# A nanobody at the surface of an ArsR/SmtB transcription factor

The target is an ArsR/SmtB family transcription factor from Neorhizobium galegae, possibly a single domain of it: MTREFTFNAEKALARLELMSHPARYQVLEMVSGRELDVKTLVAAVGLKQSALSQHLKKLRDAGLVETRRDRQTIFYSCRDEAVGKILKTLSSLRSLRRIRS

The starting binder is a nanobody (VHH): QVQLQESGGGLVQAGGSLRLSCAASGTSGGFKSMGWYRQAPGKEREFVATIVLSGTTAYADSVKGRFTISRDNAKNTVYLQMNSLKPEDTAVYYCAVQLWDNPFKYYWGQGTQVTVSS

Predicted structure:
């Protein structure tokens, strides 16, 4: 008999909270299934490096991104399946109709 | 089956411009990202530029300010405008796309040669 795993709401909510910040969302969108260095991410997101580093730390501490060092360069990537599924779902959303018109 | 058709490569003098195009077909789910990589003889393939669904763009430091990536979602086509070309930009340029069905897999074009003479 194979046991089924139950839904973990606490872990799911933690992912959603981390993804809700615009800077962290942009990072995850860019590095889901790809690897980019910090300099490239700073330029793409448009934050000061110190501010982006704080967001990267939050993502790293939560296990949502992985790092690889090459000499003095650090690369970030995301292989989290749940993040990927959330991004896919959000990508299917269309412009909302105005309800009161 | 995803199919990518690249065009726009060629021979150009240093300081010149080229515009690469990549038309993508064979998917119903839309693209997670579209972008460009390049490979010079004897070197590893390197990242050049990408654009994601939100419209956020990213560029390798070596091309920032000279290259501009854009897309036409209606035609599933990505473009790379390459200005102020240098001999070190000489490479085979590959279109690369990621799909939402498997975001960890890249689909690659056959490549288009860009040659910049001094």
């Amino acid at each position: 008999m194979t046991r089924e795993f139950t839904f973990n709401a606490e872990k799911a909510l933690a992912r959603l909270e981390l993804m809700s910040h615009p800077a962290r969302y942009q990072v995850l969108e860019m590095v889901s299934g790809r690897e980019l260095d910090v300099k490239t991410l700073v330029a793409a997101v448009g934050l000061k490096q110190s501010a982006l580093s704080q967001h990267l730390k939050k993502l790293r501490d939560a296990g949502l991104v992985e790092t690889r060092r090459d000499r003095q360069t650090i690369f970030y990537s995301c292989r989290d399946e749940a993040v990927g599924k959330i991004l896919k779902t959000l990508s299917s959303l269309r412009s909302l109709r105005r309800i009161r018109s | 089956q995803v199919q990518l058709q690249e065009s726009g490569g060629g021979l150009v003098q240093a300081g010149g411009s080229l515009r690469l195009s990549c038309a993508a077909s064979g998917t119903s789910g839309g693209f997670k990202s579209m972008g460009w990589y390049r490979q010079a003889p004897g070197k590893e393939r390197e990242f050049v530029a990408t654009i994601v669904l939100s419209g956020t763009t990213a560029y390798a430091d070596s091309v920032k300010g000279r290259f501009t990536i854009s897309r036409d979602n209606a035609k599933n086509t990505v473009y790379l405008q390459m200005n102020s070309l240098k001999p070190e930009d000489t490479a085979v340029y590959y279109c690369a796309v990621q799909l939402w069905d498997n975001p960890f897999k890249y689909y690659w074009g056959q490549g288009t040669q860009v040659t910049v003479s001094s």

The site includes the target's helical residues Q26, E29 and M30, a loop carrying S32, G33, R34 and L36, and helical positions K39 to A44. It also takes in the stretch around R79 and a helical face bearing L87, K88, S91 and R94. Residues are numbered sequentially along each chain, without an antibody numbering scheme.

None of these nanobodies has been made or assayed, so every structure and outcome here is a computed prediction. Each round makes one swap in the template, the best design so far.

## The loops around target E29 and S32

Is K32Q, in CDR1, predicted to improve binding? No, it comes out neither better nor worse, and the template stays. The binder's lysine hydrogen-bonds to the backbone of target E29 and S32 and rests against the latter, whereas glutamine only grazes both. The lysine's bonds appear to add little overall.

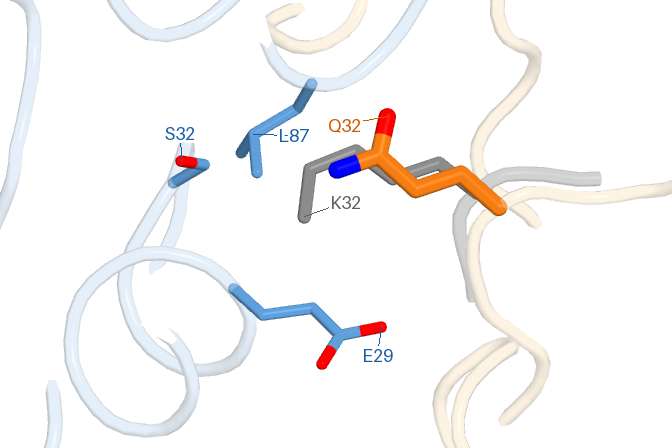
K32Q beside target E29, S32 and L87, with the old side chain in gray, the new one in orange and the target's residues in blue. In every panel, a dashed line is a polar contact in that particular model; the text goes by what most predictions agree on, which may be fewer bonds.

Is predicted binding preserved with S54L, in CDR2? No, it is reduced, and serine stays. Binder S54 hydrogen-bonds to target E29 through both its backbone and its side chain. With leucine, the model cannot place the nanobody reliably. A bulkier group with no hydroxyl probably makes a poor partner for that carboxylate.

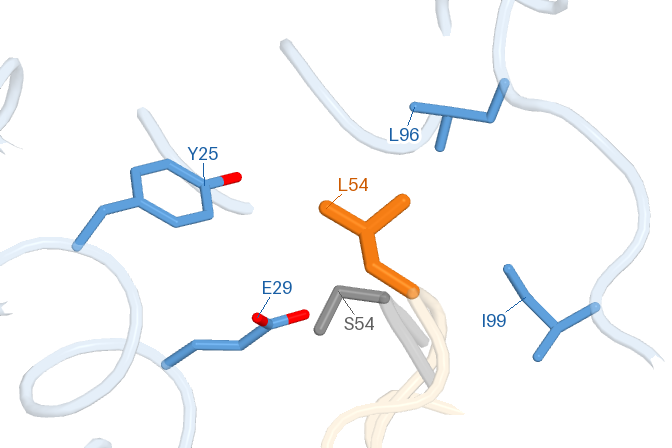
S54L with target Y25, E29, L96 and I99.

Does the CDR3 variant F104L bind less well than the template? No, it is predicted to bind about as well, and the template is unchanged. Phenylalanine lies against target G33 and R79, while leucine only brushes that area. Binder W100 also gains a backbone hydrogen bond to target K88. An aromatic ring does not seem essential at 104.

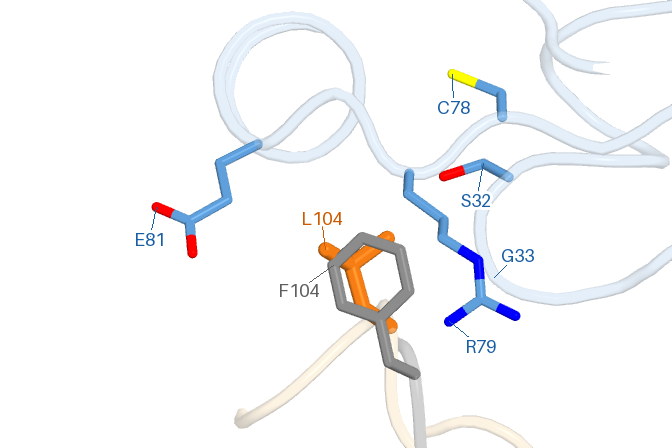
F104L with target S32, G33, C78, R79 and E81.

Does S54D leave binding unchanged? No, predicted binding drops sharply, and the swap is discarded. The variant has no dependable bound position, so the reason must be inferred. Aspartate would replace the binder's hydrogen-bond donor with a negative charge beside the equally negative target E29.

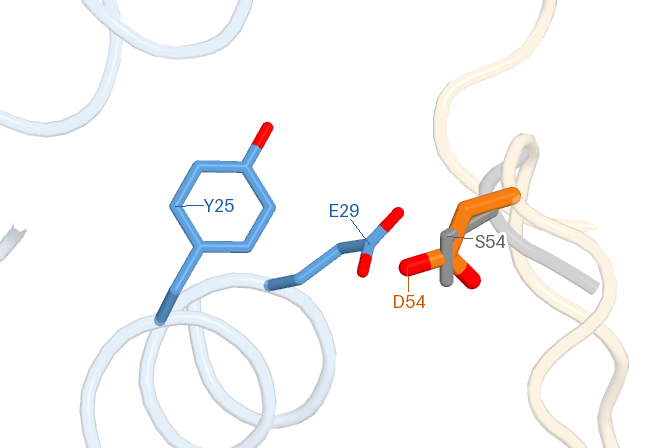
S54D, laid onto the earlier design's pose, with target Y25 and E29.

Does K32L reduce binding? No, it holds in the model, and the template keeps its lysine. Leucine gives up the bonds to the backbone of target E29 and S32 and makes only glancing contact with target L87 and S91. Binder position 32 thus accepts a hydrophobic side chain as well as a polar one.

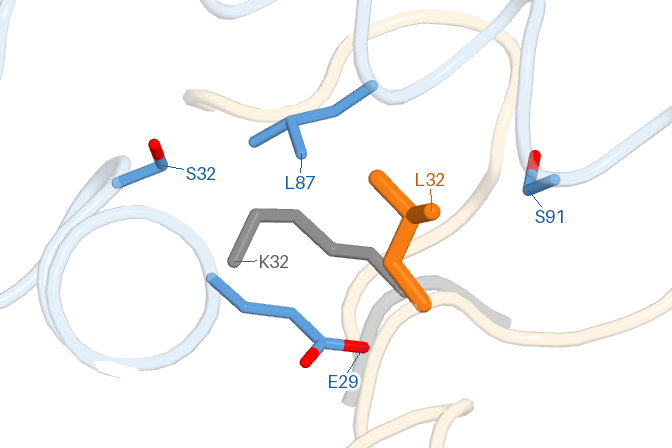
K32L with target E29, S32, L87 and S91.

## The CDR3 tip and target R34

How does P103T compare with the template? It is predicted to underperform, so proline stays. The binder's proline just reaches target S32 and G33, and threonine keeps no lasting contact. So small a contact change explains little, though a more polar residue may suit this spot or the loop's shape less well.

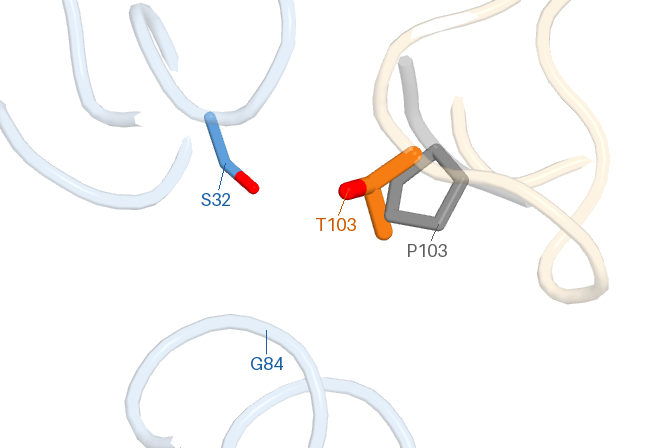
P103T with target S32 and G84.

Is D101G an improvement? No, predicted binding is neither better nor worse, and the swap is not kept. Binder D101 forms a salt bridge with target K88, which glycine loses without finding a replacement. Exposed salt bridges often contribute little because water competes for both charges, and that may apply here.

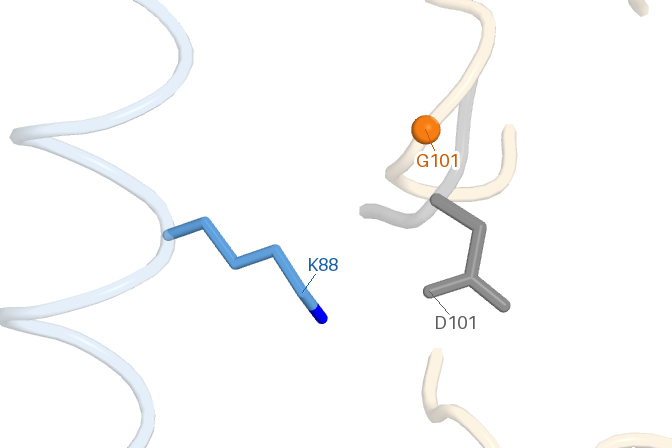
D101G with target K88.

Is binding preserved with T50S, in CDR2? No, the model has it greatly reduced, and threonine stays. Binder T50 both hydrogen-bonds to target R34 and nestles against it, while the serine variant settles into no clear binding mode. Serine retains the hydroxyl but lacks the methyl group, which probably fills space and holds the hydroxyl in position.

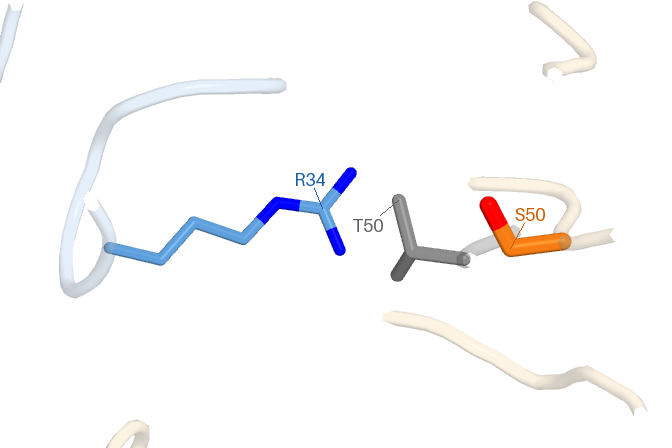
T50S with target R34.

Does the W100Q variant bind less well? Yes, less well by prediction, so the template keeps tryptophan. The binder's indole ring spreads across target L87, K88 and S91. With glutamine, the complex becomes too uncertain to read contacts from. A flexible, polar side chain probably cannot replace that broad surface against the helix.

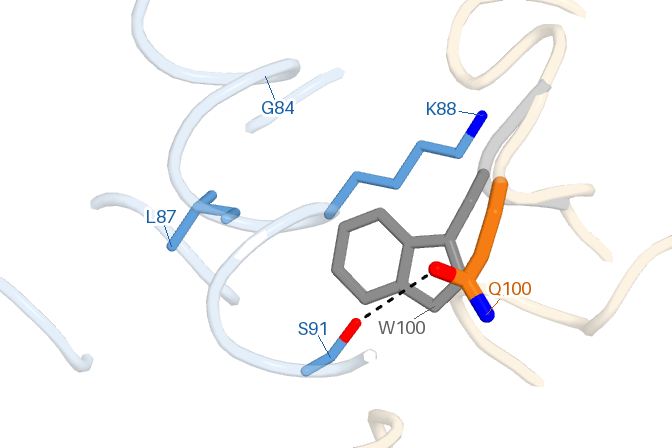
W100Q with target G84, L87, K88 and S91.

## The target's helical face and neighboring loops

Does L53D, in CDR2, leave binding unchanged? No, predicted binding rises greatly, and this variant becomes the template. The binder's leucine leans on target S91, whereas aspartate forms a salt bridge with target R94.

A polar side chain plausibly suits this serine and arginine surface better than a hydrocarbon does. Other contacts shift too, with binder F104 now meeting target S32 and G84, so the gain need not come from the salt bridge itself.

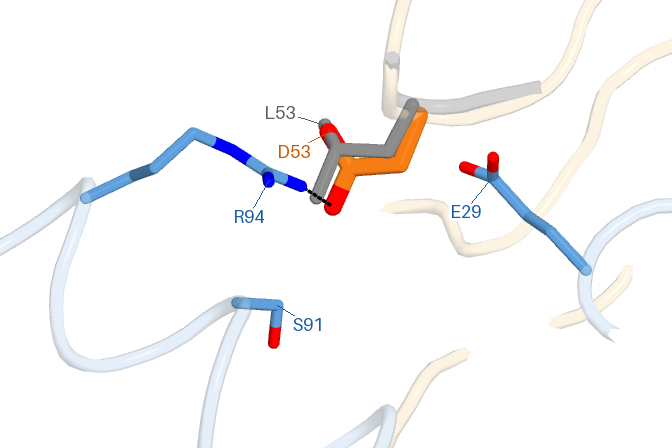
L53D with target E29, S91 and R94.

Does F104Y reduce binding? Yes, the model says it does, and phenylalanine stays. In this template, binder F104 contacts target S32, G33, R79, E81 and G84. Tyrosine adds hydrogen bonds to the backbone of target C78 and R79 but keeps close packing only with G33 and R79. Since leucine was tolerated earlier, the likely problem is accommodating the hydroxyl, whose bonds may not repay the cost of shedding water.

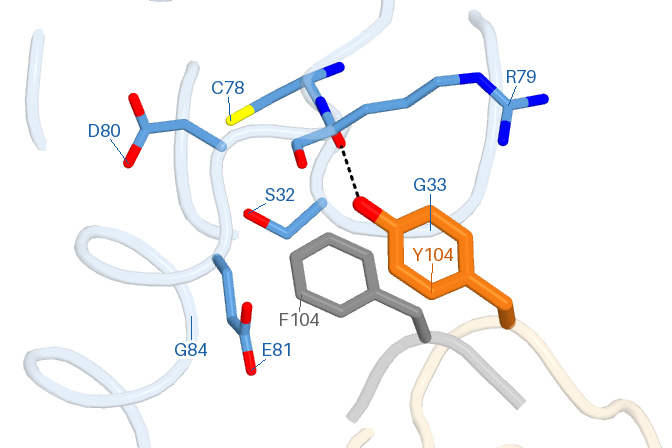
F104Y with target S32, G33, C78, R79, D80, E81 and G84.

How does P103I compare with the template? It is predicted to outperform it, and is carried forward alongside L53D. Proline only skims target S32 and G84, while isoleucine sits firmly against S32. Binder D53 also gains a hydrogen bond to target S91, although binder S54 and T56 give up some hydrogen bonding. Threonine is branched too, yet fared worse on the earlier template, which suggests that nonpolar bulk is what helps.

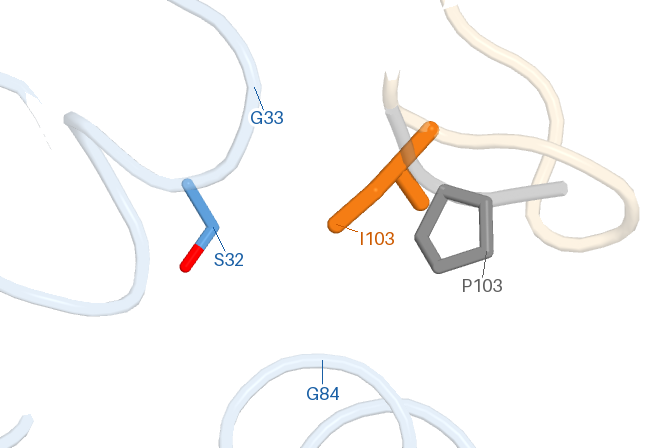
P103I with target S32, G33 and G84.

## The patch around target M30

Is T57I, in CDR2, an improvement? No, the prediction is about level, and the template stands. Threonine and isoleucine each make only marginal contact with target A44, though neighboring binder T56 picks up a hydrogen bond to target E29. Position 57 probably lies too far out for added hydrophobicity to matter.

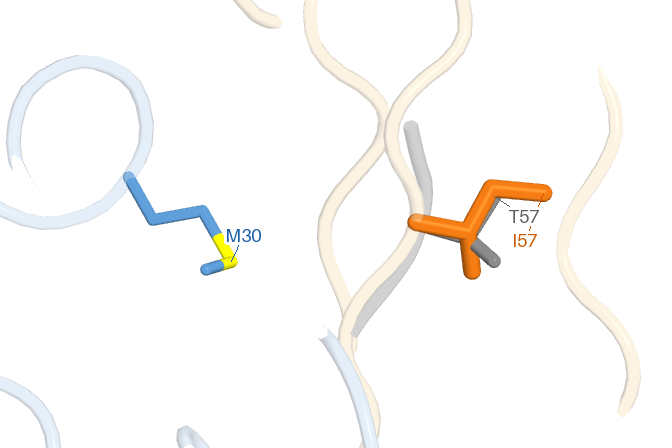
T57I with target M30.

Is binding preserved with K32H? Yes, it is essentially preserved in the model, and the swap is not adopted. In this template, the binder's lysine bonds to the backbone of target E29 and S32 but sits near the like charge of target R34. Histidine avoids that pairing, keeps the bond to E29 and lies against it, while losing the bond to S32. As with glutamine and leucine, the side chain at 32 seems to matter little.

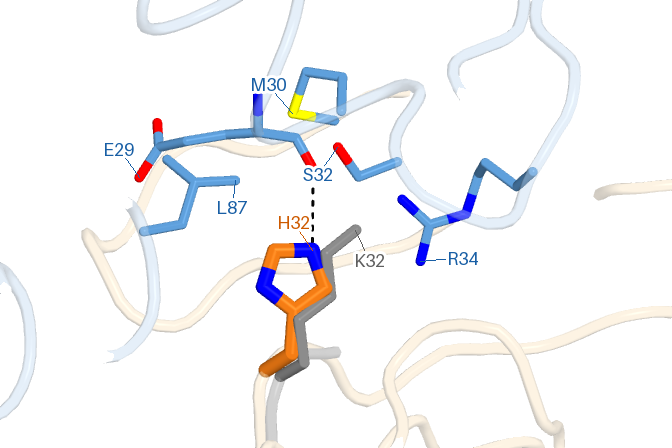
K32H with target E29, M30, S32, R34 and L87.

Does the CDR2 variant A58L bind less well? Yes, it is predicted to bind far less well, so alanine stays. The binder's alanine lightly touches target M30, T40 and A44, and leucine presses against M30 and T40.

Meanwhile, binder T50 loses its hydrogen bond to target R34, binder Y106 loses its packing there, and binder D53 comes close to the like charge of target E29. The extra bulk probably pushes the nanobody out of its fit, gaining local contact at the expense of the wider interface.

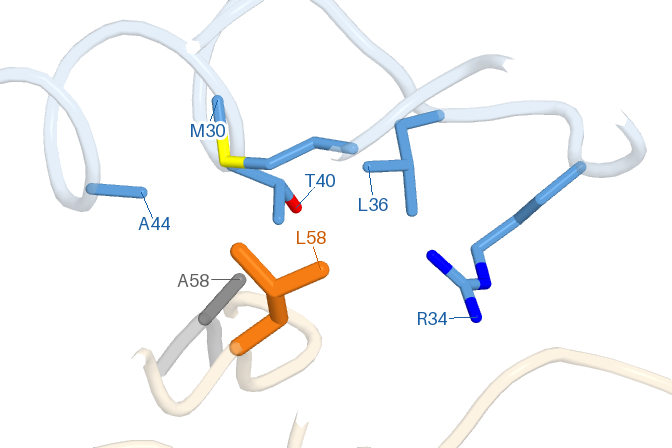
A58L with target M30, R34, L36, T40 and A44.

Does V52W, in CDR2, leave binding unchanged? Yes, it is about the same by prediction, and the template keeps valine. The binder's valine rests on target E29. Tryptophan extends across target E29, M30, R34 and L36 and hydrogen-bonds to the E29 backbone. Binder Y37 gains a hydrogen bond to target R34 as binder Q98 loses its own. There is room for a large ring, but its gains and the rearrangement may cancel out.

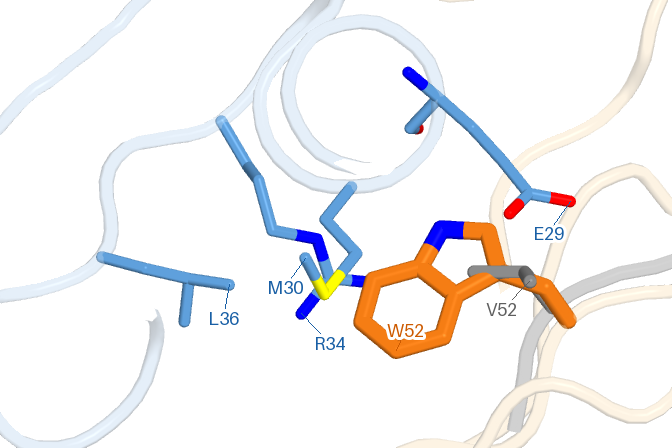
V52W with target E29, M30, R34 and L36.

## Around target R34, R94 and E29

Does Y106F, in CDR3, reduce binding? No, it increases predicted binding, and the swap joins the template. The binder's tyrosine lies against target R34 and hydrogen-bonds to it, while phenylalanine keeps only the packing. The ring therefore seems to be the useful part. With binder S33 and T50 also bonding to that arginine, the hydroxyl may cost more to bury than it returns.

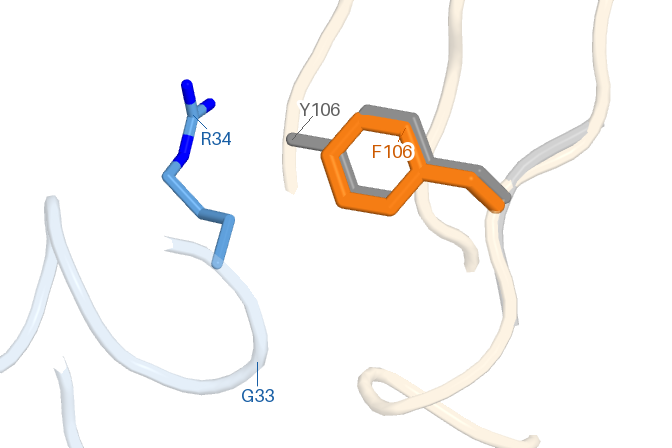
Y106F with target G33 and R34.

How does D53H compare with the template? It is predicted to match it, and aspartate stays. Binder D53 hydrogen-bonds to target S91 and forms a salt bridge with target R94, whereas histidine simply rests on S91. The salt bridge is therefore dispensable in the model. Aspartate and histidine are both more polar than the original leucine, which may be the better explanation for the earlier gain.

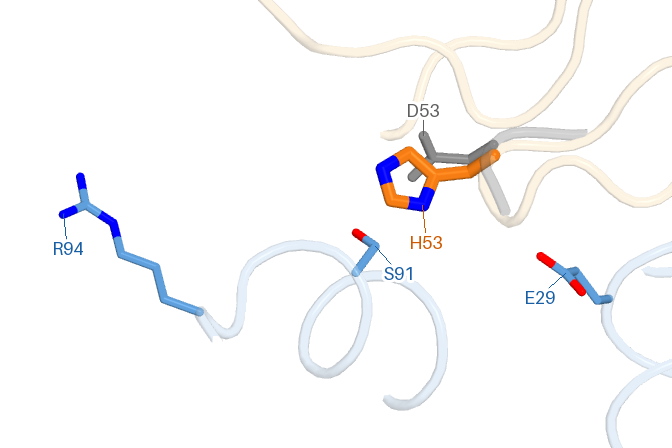
D53H with target E29, S91 and R94.

Is S54D an improvement on this later template? No, it is a large predicted regression, and serine stays. The binder's hydrogen bonds from position 54 to target E29 disappear, and both D54 and neighboring D53 sit close to that glutamate. The crowding of negative charges supports the repulsion inferred when this swap was first tried.

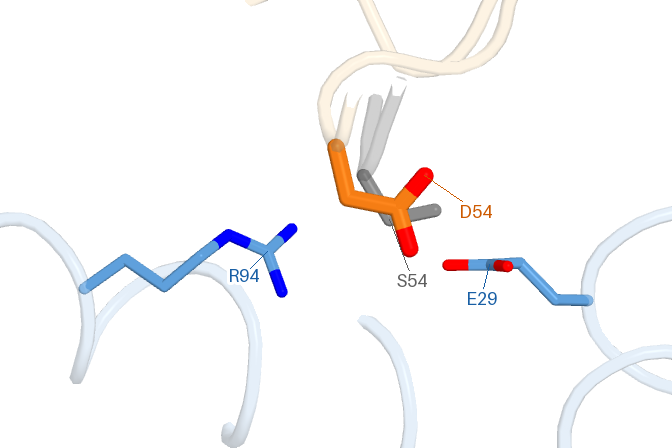
S54D with target E29 and R94.

## What this target wants from a binder

The best design carries L53D, P103I and Y106F. It is predicted to bind far better than the starting nanobody, with a confidently modelled interface.

Its sequence is: QVQLQESGGGLVQAGGSLRLSCAASGTSGGFKSMGWYRQAPGKEREFVATIVDSGTTAYADSVKGRFTISRDNAKNTVYLQMNSLKPEDTAVYYCAVQLWDNIFKFYWGQGTQVTVSS

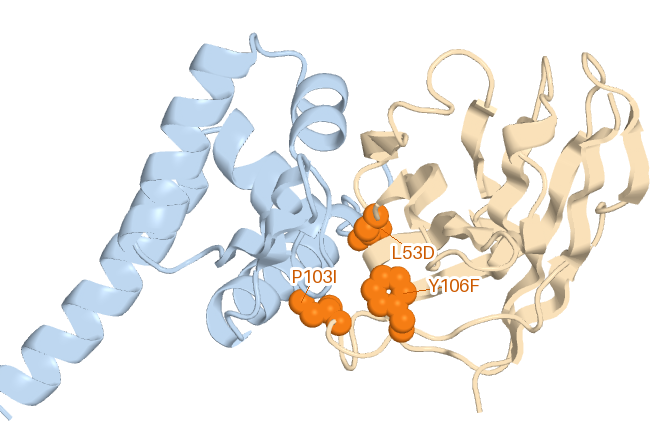
The whole final complex, with the target in pale blue, the binder in pale orange and the side chains that differ from the start as orange spheres.

The predictions favor a close fit around target R34, with threonine at binder 50 and a plain aromatic ring at 106. Binder S33 also bonds to that arginine, but was never varied. Target E29 is best met by a small hydrogen-bond donor, serine, at binder 54.

Along the target's helical face, the predictions favor tryptophan at binder 100 against L87, K88 and S91, and a polar residue such as aspartate or histidine at binder 53 near S91 and R94. Around target S32, G33 and R79, they favor nonpolar side chains, with isoleucine at binder 103 and phenylalanine at 104, where leucine was also tolerated. Binder positions 32, 52, 57 and 101 accept the swaps tried with little predicted effect.

The predictions argue against negative charge or leucine at binder 54, extra bulk at 58, and giving up the methyl at 50 or the indole at 100. They also disfavor hydroxyl-bearing side chains at 103, 104 and 106, even where these add hydrogen bonds.